Sequence edits to a nanobody against a Desulfococcus thioesterase superfamily protein

The target is a thioesterase superfamily protein from Desulfococcus: MEHPEESTAQEFTVDIDVRFRDLDAMGHVNNAVYFTYFEEGRKYFFYHLMQSQSAADFPFILARAECDYRRPIQLADPLSLRMHVSEMGGKSFILTYRLVHREDPSIVFATGKTVQVSYDYANQRTMTTSPEIRAKLAPYTAADAAR

The starting nanobody, numbered sequentially along its chain, is: QVQLVESGGGPVEAGGSLRLSCAASGRTFSIASFAWFRQAPGKEREFLSVLNLILNRTSIADSVKGRFTMSRDPAKITVYLQMNGLKPEDTAVYYCAARYRFSKRLYPGESDYDDWGQGTQVTVSS

Here is the predicted structure of the unmutated complex.
Amino acid sequence: MEHPEESTAQEFTVDIDVRFRDLDAMGHVNNAVYFTYFEEGRKYFFYHLMQSQSAADFPFILARAECDYRRPIQLADPLSLRMHVSEMGGKSFILTYRLVHREDPSIVFATGKTVQVSYDYANQRTMTTSPEIRAKLAPYTAADAAR
Amino acid sequence: QVQLVESGGGPVEAGGSLRLSCAASGRTFSIASFAWFRQAPGKEREFLSVLNLILNRTSIADSVKGRFTMSRDPAKITVYLQMNGLKPEDTAVYYCAARYRFSKRLYPGESDYDDWGQGTQVTVSS
Repeated sequence: MEHPEESTAQEFTVDIDVRFRDLDAMGHVNNAVYFTYFEEGRKYFFYHLMQSQSAADFPFILARAECDYRRPIQLADPLSLRMHVSEMGGKSFILTYRLVHREDPSIVFATGKTVQVSYDYANQRTMTTSPEIRAKLAPYTAADAAR
Repeated sequence: QVQLVESGGGPVEAGGSLRLSCAASGRTFSIASFAWFRQAPGKEREFLSVLNLILNRTSIADSVKGRFTMSRDPAKITVYLQMNGLKPEDTAVYYCAARYRFSKRLYPGESDYDDWGQGTQVTVSS
């Protein structure tokens, strides 16, 4: 039996560079910085998805972020952040992240999730995710993620 | 996996121009960048240009700057290499390549690319 994820959804993948300033006194990436890595990957995912670098073209707010820490990251670790849509609701979707070794993805440093909610900034309320955005998310959406 | 097909090569006289095309099919939404390389007989593959689709930025190798331009068709998954002022030393097989992982860095090495076309021959007569 093959991994179900390999046959149904593609991942968006970003190379992440560990900066010296990311390290704490123990020589490991600080636990809060992992969320900055998720944010950087999510930013480029949106650039890709909307074909725009304008924040006005990203009608989303972040409702939740979480991270499970599996292995400390050191300065020399070459990171790859892999993400896909793991749940798709009417107004929201969940991105799932795997922060892995770039050359050996079986080495997992962290996993995480963020909840994005479609938001109408002009009227200051949540809204249903548009069919256009839903279609753009579909290649990255796991087969069992709908609803 | 994508399939890349180059076209537009052929014989051309020195000083002439050619436009190469690279058409992508398959899982094309996954492509983060396209690159052009060439390989002259007896030489290693040489990086020519890259288009980063996510940042919408193009870089071109110094050796061909001012003569070669890379562009894309926004309506299709097709990239182009416009070659002007061709010289006999431009004679080579020209390859299109695709990279799936996004990075802000320039990756001029052939090992940095995931899928390659079969190549198209450009022959510049003197």

All structures here are computed rather than measured, so every effect on binding drawn from them is a prediction.

1. The first candidate introduces L55H and R101F into the starting nanobody and is predicted to be strongly deleterious. In the template, meaning the best design so far, L55 of CDR2 rests on target Y44 and makes a backbone hydrogen bond to target Q53. R101 of CDR3 lies against target T13 and forms a salt bridge with target D15, which phenylalanine cannot do. The candidate has no reliable modeled placement, so neither edit can be singled out.

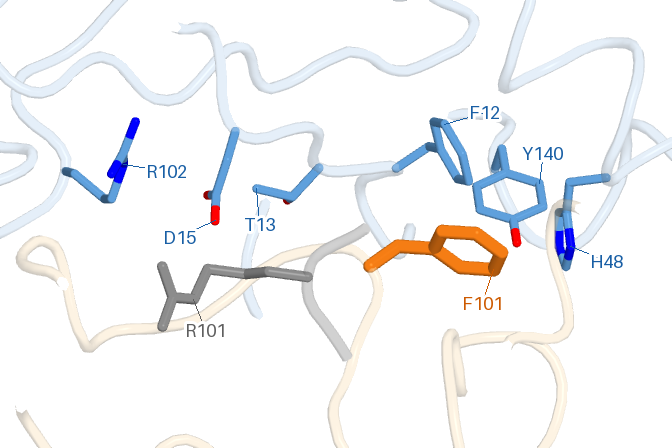
R101F is overlaid on the template's pose, with the old side chain gray, the new one orange and target residues, including T13 and D15, blue. Dashes in these pictures mark polar contacts in a single prediction; some don't hold up in repeat predictions, and the text doesn't count them.

2. Combining F29E, S30N, R101H and D112K is predicted to be highly deleterious. Binder F29, in CDR1, ordinarily nestles against target H48, P139 and Y140, a ring-rich surface that probably suits glutamate poorly. Histidine at 101 would also lack arginine's dependable charge beside target D15. Binder S30 only grazes target Q10, and binder D112 has no lasting partner.

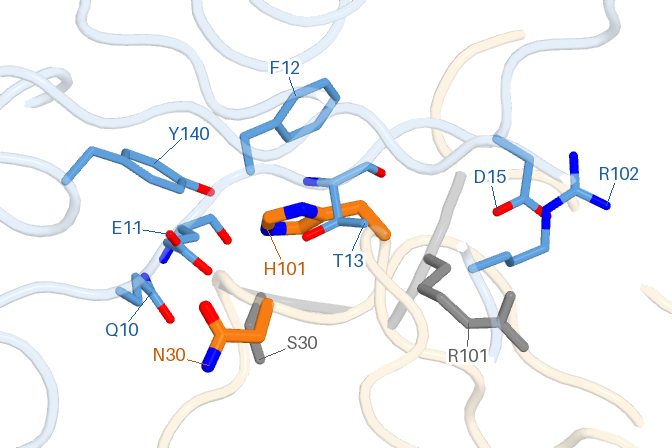
R101H and S30N are superimposed on the template's pose near target Q10, T13 and D15.

3. K104W alone is predicted to be strongly deleterious. The CDR3 lysine lies against target Y44, close to the like charge of target R19. Although tryptophan removes that possible repulsion, no convincing complex emerges, which suggests that the site cannot accommodate a broad, rigid ring.

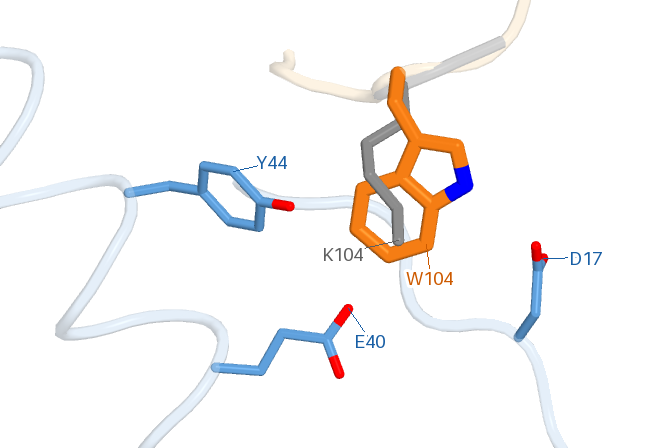
K104W is shown with target D17, E40 and Y44.

4. A large deleterious effect is predicted for I54F. This CDR2 isoleucine fits among target F12, Y44 and H48. Phenylalanine is also hydrophobic, yet leaves the binder's placement uncertain, so size or shape is the likely difficulty.

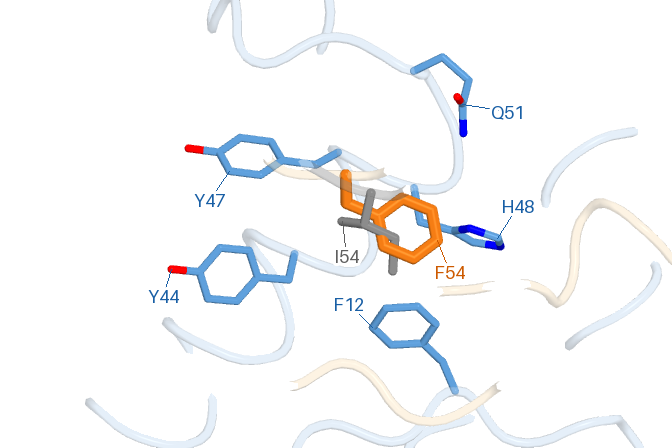
I54F appears among target F12, Y44, Y47 and H48.

5. Together, F29T, R101Y, S103K and Y107R are predicted to be severely deleterious. In the template, R101, S103 and Y107 all meet target D15, through a salt bridge, packing and a hydrogen bond, respectively. New positive charges nearby apparently cannot make up for disturbing this arrangement, for removing the binder's F29 ring, or for both.

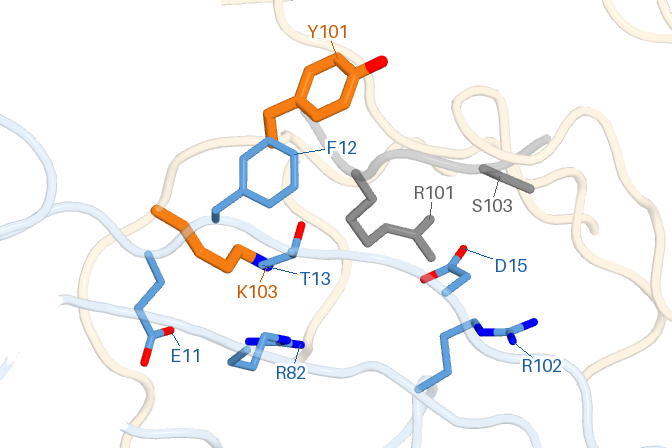
R101Y and S103K are drawn with target F12, T13 and D15.

6. The set S30Q, R99H, R101Y and F102L is predicted to be highly deleterious. It removes the CDR3 arginines that pair with target D15. It also alters binder F102, which packs against target V14 and Y44 while its backbone hydrogen bonds to the target strand at T13 and D15. Leucine could in principle keep those backbone bonds, but the modeled complex is too uncertain to tell.

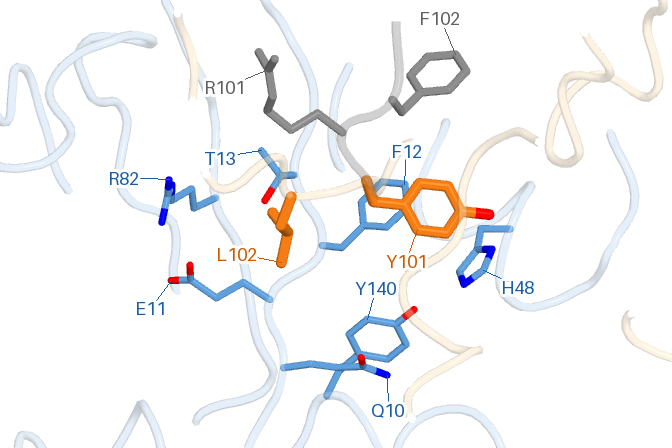
F102L and R101Y are laid over the template's pose beside target F12, T13 and H48.

7. For F29R, R99S, S103F and R105L, the prediction is strongly deleterious. Serine and leucine cannot maintain the salt bridges from binder R99 to target D15 and from binder R105 to target D17. The loss of the ring at 29 and the added bulk at 103 may also contribute.

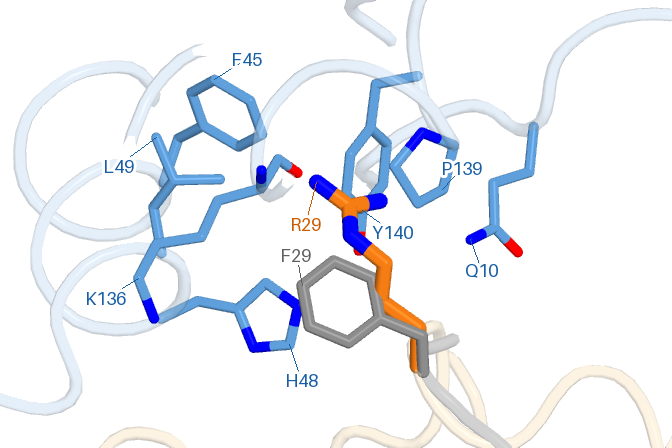
F29R is overlaid on the template's pose near target H48, P139 and Y140.

8. I54V is predicted to be neutral. Valine keeps the packing against target Y44 and H48 but no longer reaches target F12, and elsewhere binder R101 loses its salt bridge to target D15. A smaller branched side chain thus seems better tolerated here than the ring of candidate 4. The starting nanobody remains the template.

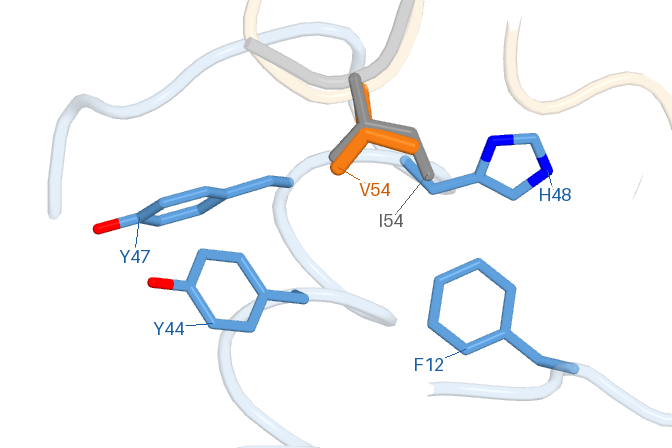
I54V is shown against target F12, Y44 and H48.

9. The candidate carrying L55T, R101K, F102I and R105W is predicted to be severely deleterious. Lysine preserves the charge at 101, but tryptophan gives up the salt bridge to target D17, and the edits at 55 and 102 shrink side chains that touch target Y44. Without a dependable model of the complex, these explanations remain tentative.

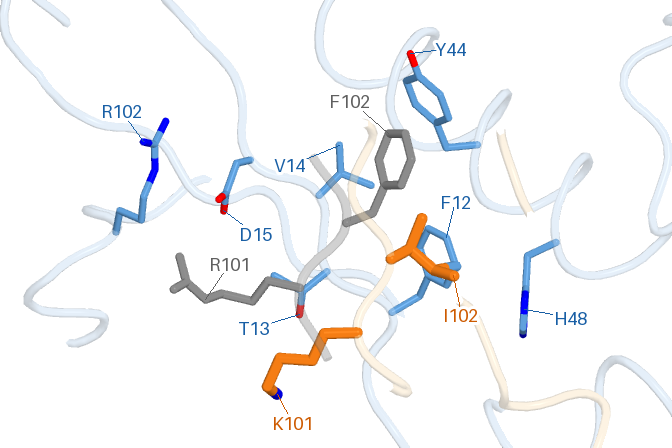
F102I and R101K appear with target T13, V14, D15 and Y44.

10. The CDR1 edits A32L and F34M are predicted to be strongly beneficial. Whereas alanine makes no persistent contact, L32 reaches target F12 and H48, plausibly extending the hydrophobic packing around binder I54. Position 34 has no stable target contact before or after, and binder R101 loses its salt bridge to target D15. The leucine offers the visible explanation, but an indirect effect of methionine cannot be excluded. Both edits enter the template.

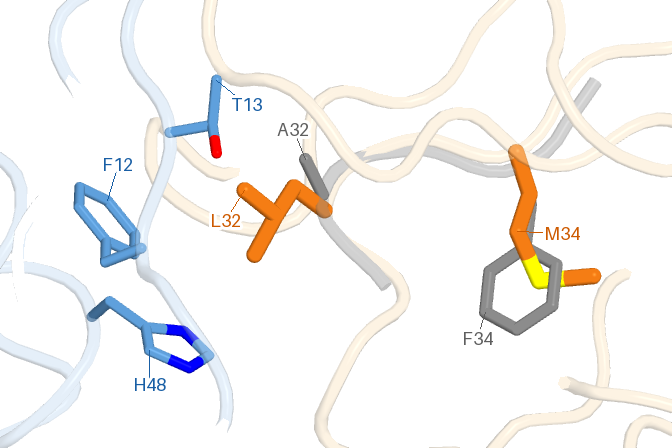
A32L and F34M are drawn with target F12, T13 and H48.

11. Applied to this new template, S30T, L32F, L55G and Y100S are predicted to be highly deleterious. In the template, S30 now hydrogen bonds to target Q10 and L55 leans on target Y47, while Y100 has no regular partner. Glycine would forfeit the packing at 55, and phenylalanine at 32 may crowd target F12 and H48.

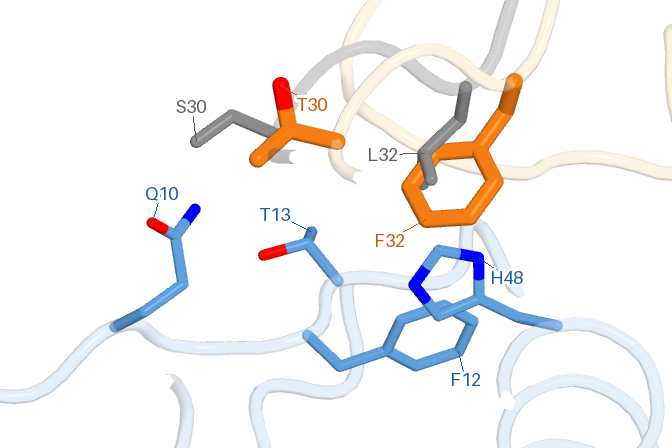
L32F and S30T are shown near target Q10, F12 and H48.

12. F29E, S30N, Y100S and K104R are jointly predicted to be strongly deleterious. Template F29 lies against target Q10 and P139, and K104 against target Y44, but the new contacts cannot be assigned reliably. Every replacement of F29 so far accompanies a large predicted loss, suggesting that its ring matters, although other edits are always present.

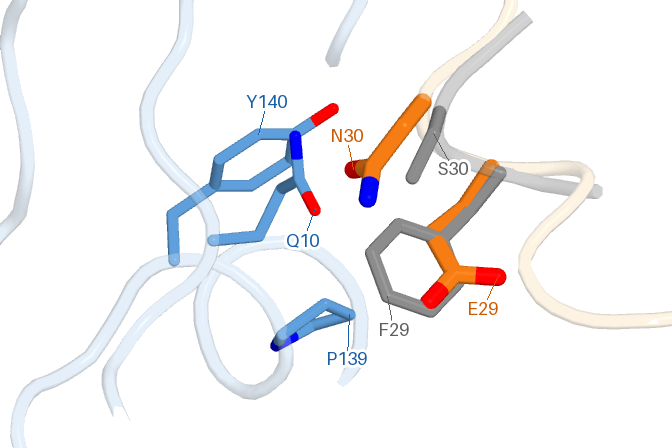
F29E and S30N are superimposed on the template's pose beside target Q10, P139 and Y140.

13. A large deleterious effect is predicted for L32Y, I54V, L55F and Y107N. Binder L32, I54 and L55 cover the aromatic patch of target F12, Y47 and H48, while binder Y107 only brushes target D15 and R102. Since I54V is neutral in the earlier template, the bulkier rings at 32 and 55 are plausible, though unproven, causes.

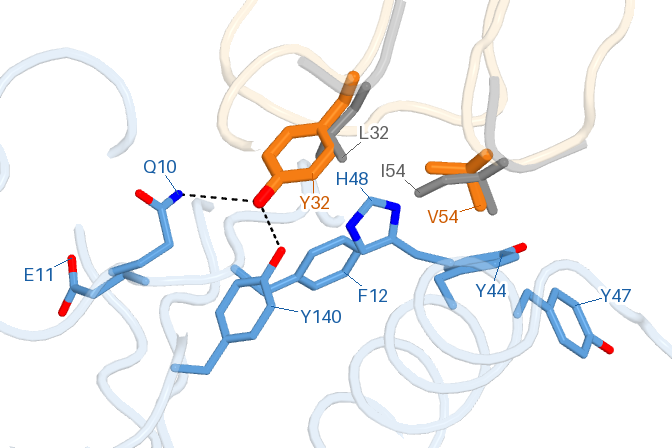
L32Y and I54V appear among target F12, Y44, Y47 and H48.

14. S30R is predicted to be beneficial. Like serine, the CDR1 arginine hydrogen bonds to target Q10, but it also packs against this loop residue. Its long side chain probably adds contact surface without sacrificing the polar interaction. The edit is carried forward.

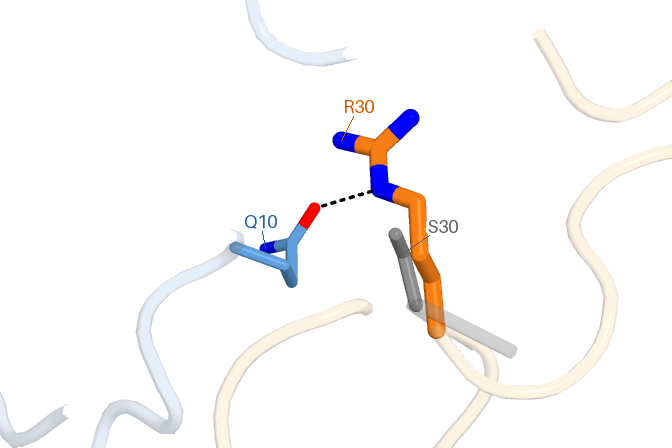
S30R is shown beside target Q10.

15. On its own, K104R is predicted to be neutral. Arginine retains the packing against target Y44 and adds a salt bridge to E40 on the target helix. That bridge brings no evident advantage, perhaps because pairing exposed charges costs them contact with water. The template is unchanged.

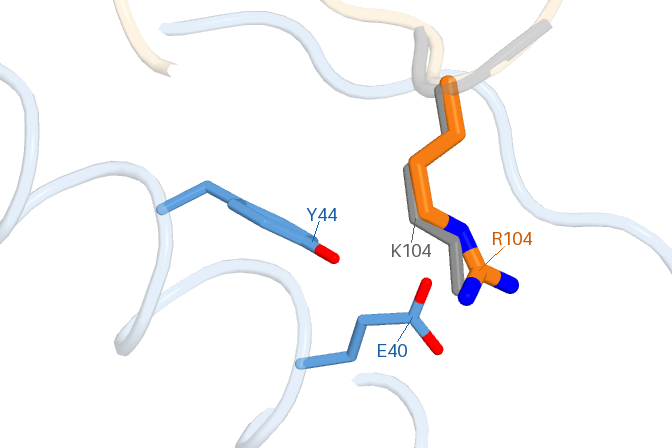
K104R is drawn with target E40 and Y44.

16. Pairing R27Q with K104R gives a neutral prediction, and neither edit is kept. Position 27 of CDR1 loses only a glancing contact with target Q10. Binder R104 here hydrogen bonds to target Y44 instead of bridging to target E40, suggesting that it has no strongly preferred partner.

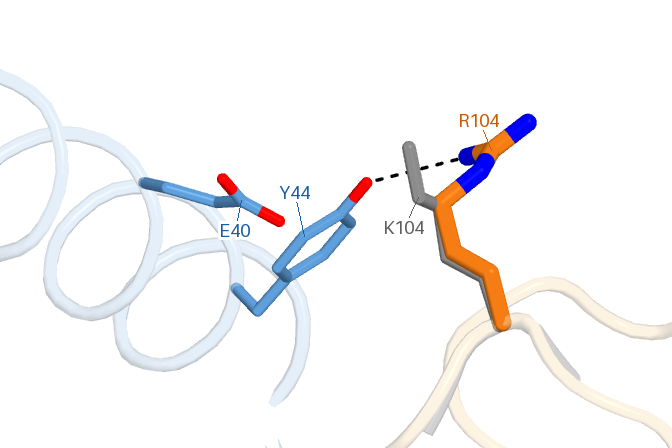
K104R in this candidate appears near target E40 and Y44.

17. The CDR3 edit D112E is predicted to be neutral. Neither side chain engages the target consistently, and the charge is conserved, so the extra length probably changes little. The template retains aspartate.

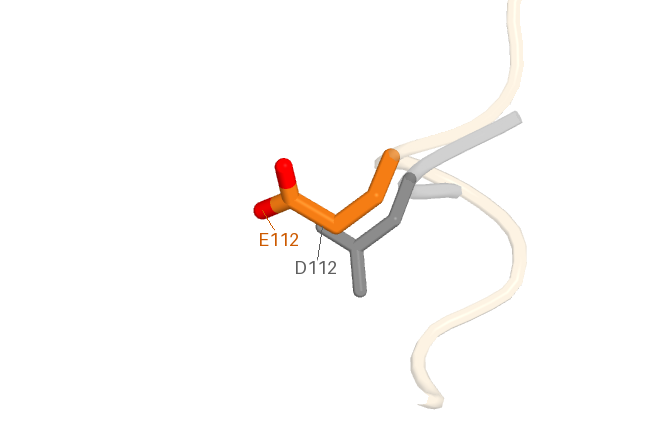
D112E is shown with no target residue near enough to draw.

18. Together, the CDR3 edits R99M, K104R, R105K and P108T are predicted to be beneficial. Methionine surrenders the salt bridge from position 99 to target D15, but binder R101 regains its own, and binder S103 gains a hydrogen bond to the same aspartate. Binder K105 keeps the salt bridge to target D17 without arginine's packing, R104 hydrogen bonds to target Y44, and position 108 remains uninvolved. The loop may settle more favorably around target D15, although no single edit can be credited. All four are kept.

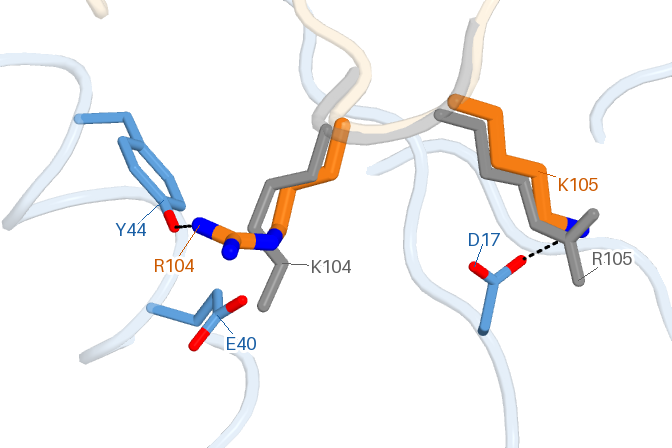
K104R and R105K are drawn with target D17, E40 and Y44.

Candidate 18 is the best design overall and is predicted to bind far better than the starting nanobody. It carries S30R, A32L, F34M, R99M, K104R, R105K and P108T: QVQLVESGGGPVEAGGSLRLSCAASGRTFRILSMAWFRQAPGKEREFLSVLNLILNRTSIADSVKGRFTMSRDPAKITVYLQMNGLKPEDTAVYYCAAMYRFSRKLYTGESDYDDWGQGTQVTVSS

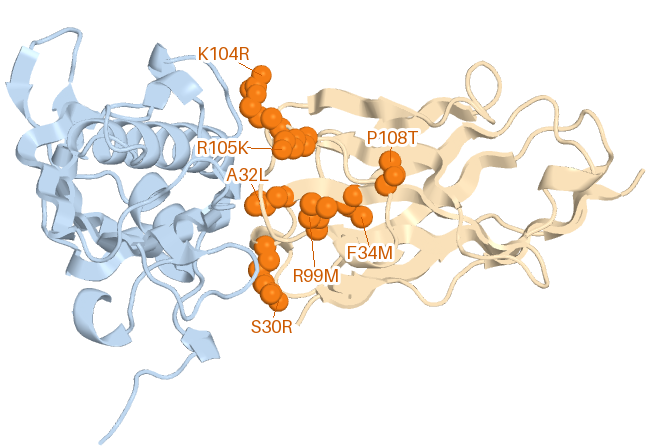
The final complex shows the target in pale blue, the binder in pale orange and the side chains that differ from the start as orange spheres.

The predictions favor a binder that meets the aromatic patch of target F12, Y47 and H48 with medium-sized aliphatic side chains: leucine at 32, introduced alongside M34, and isoleucine at 54, where valine is tolerated in the starting context. Nearby, they favor keeping binder F29 against target P139 and Y140, binder L55 with its backbone bond to target Q53, and a long, hydrogen-bonding arginine at 30 beside target Q10.

In CDR3, the favored design pairs the backbone of F102 with the target strand and packs this residue against target V14 and Y44. Binder R101, S103 and Y107 offer positive charge and hydrogen bonds to target D15, with R99 dispensable in the final combination. Either lysine or arginine serves at 104, beside target Y44, and at 105, opposite target D17.

The predictions most directly disfavor large aromatic side chains at binder positions 54 and 104. On the weaker evidence of combined edits, they also discourage rings at 32 and 55, replacing binder F29 or F102, and stripping positive charge from the positions facing the target's aspartates.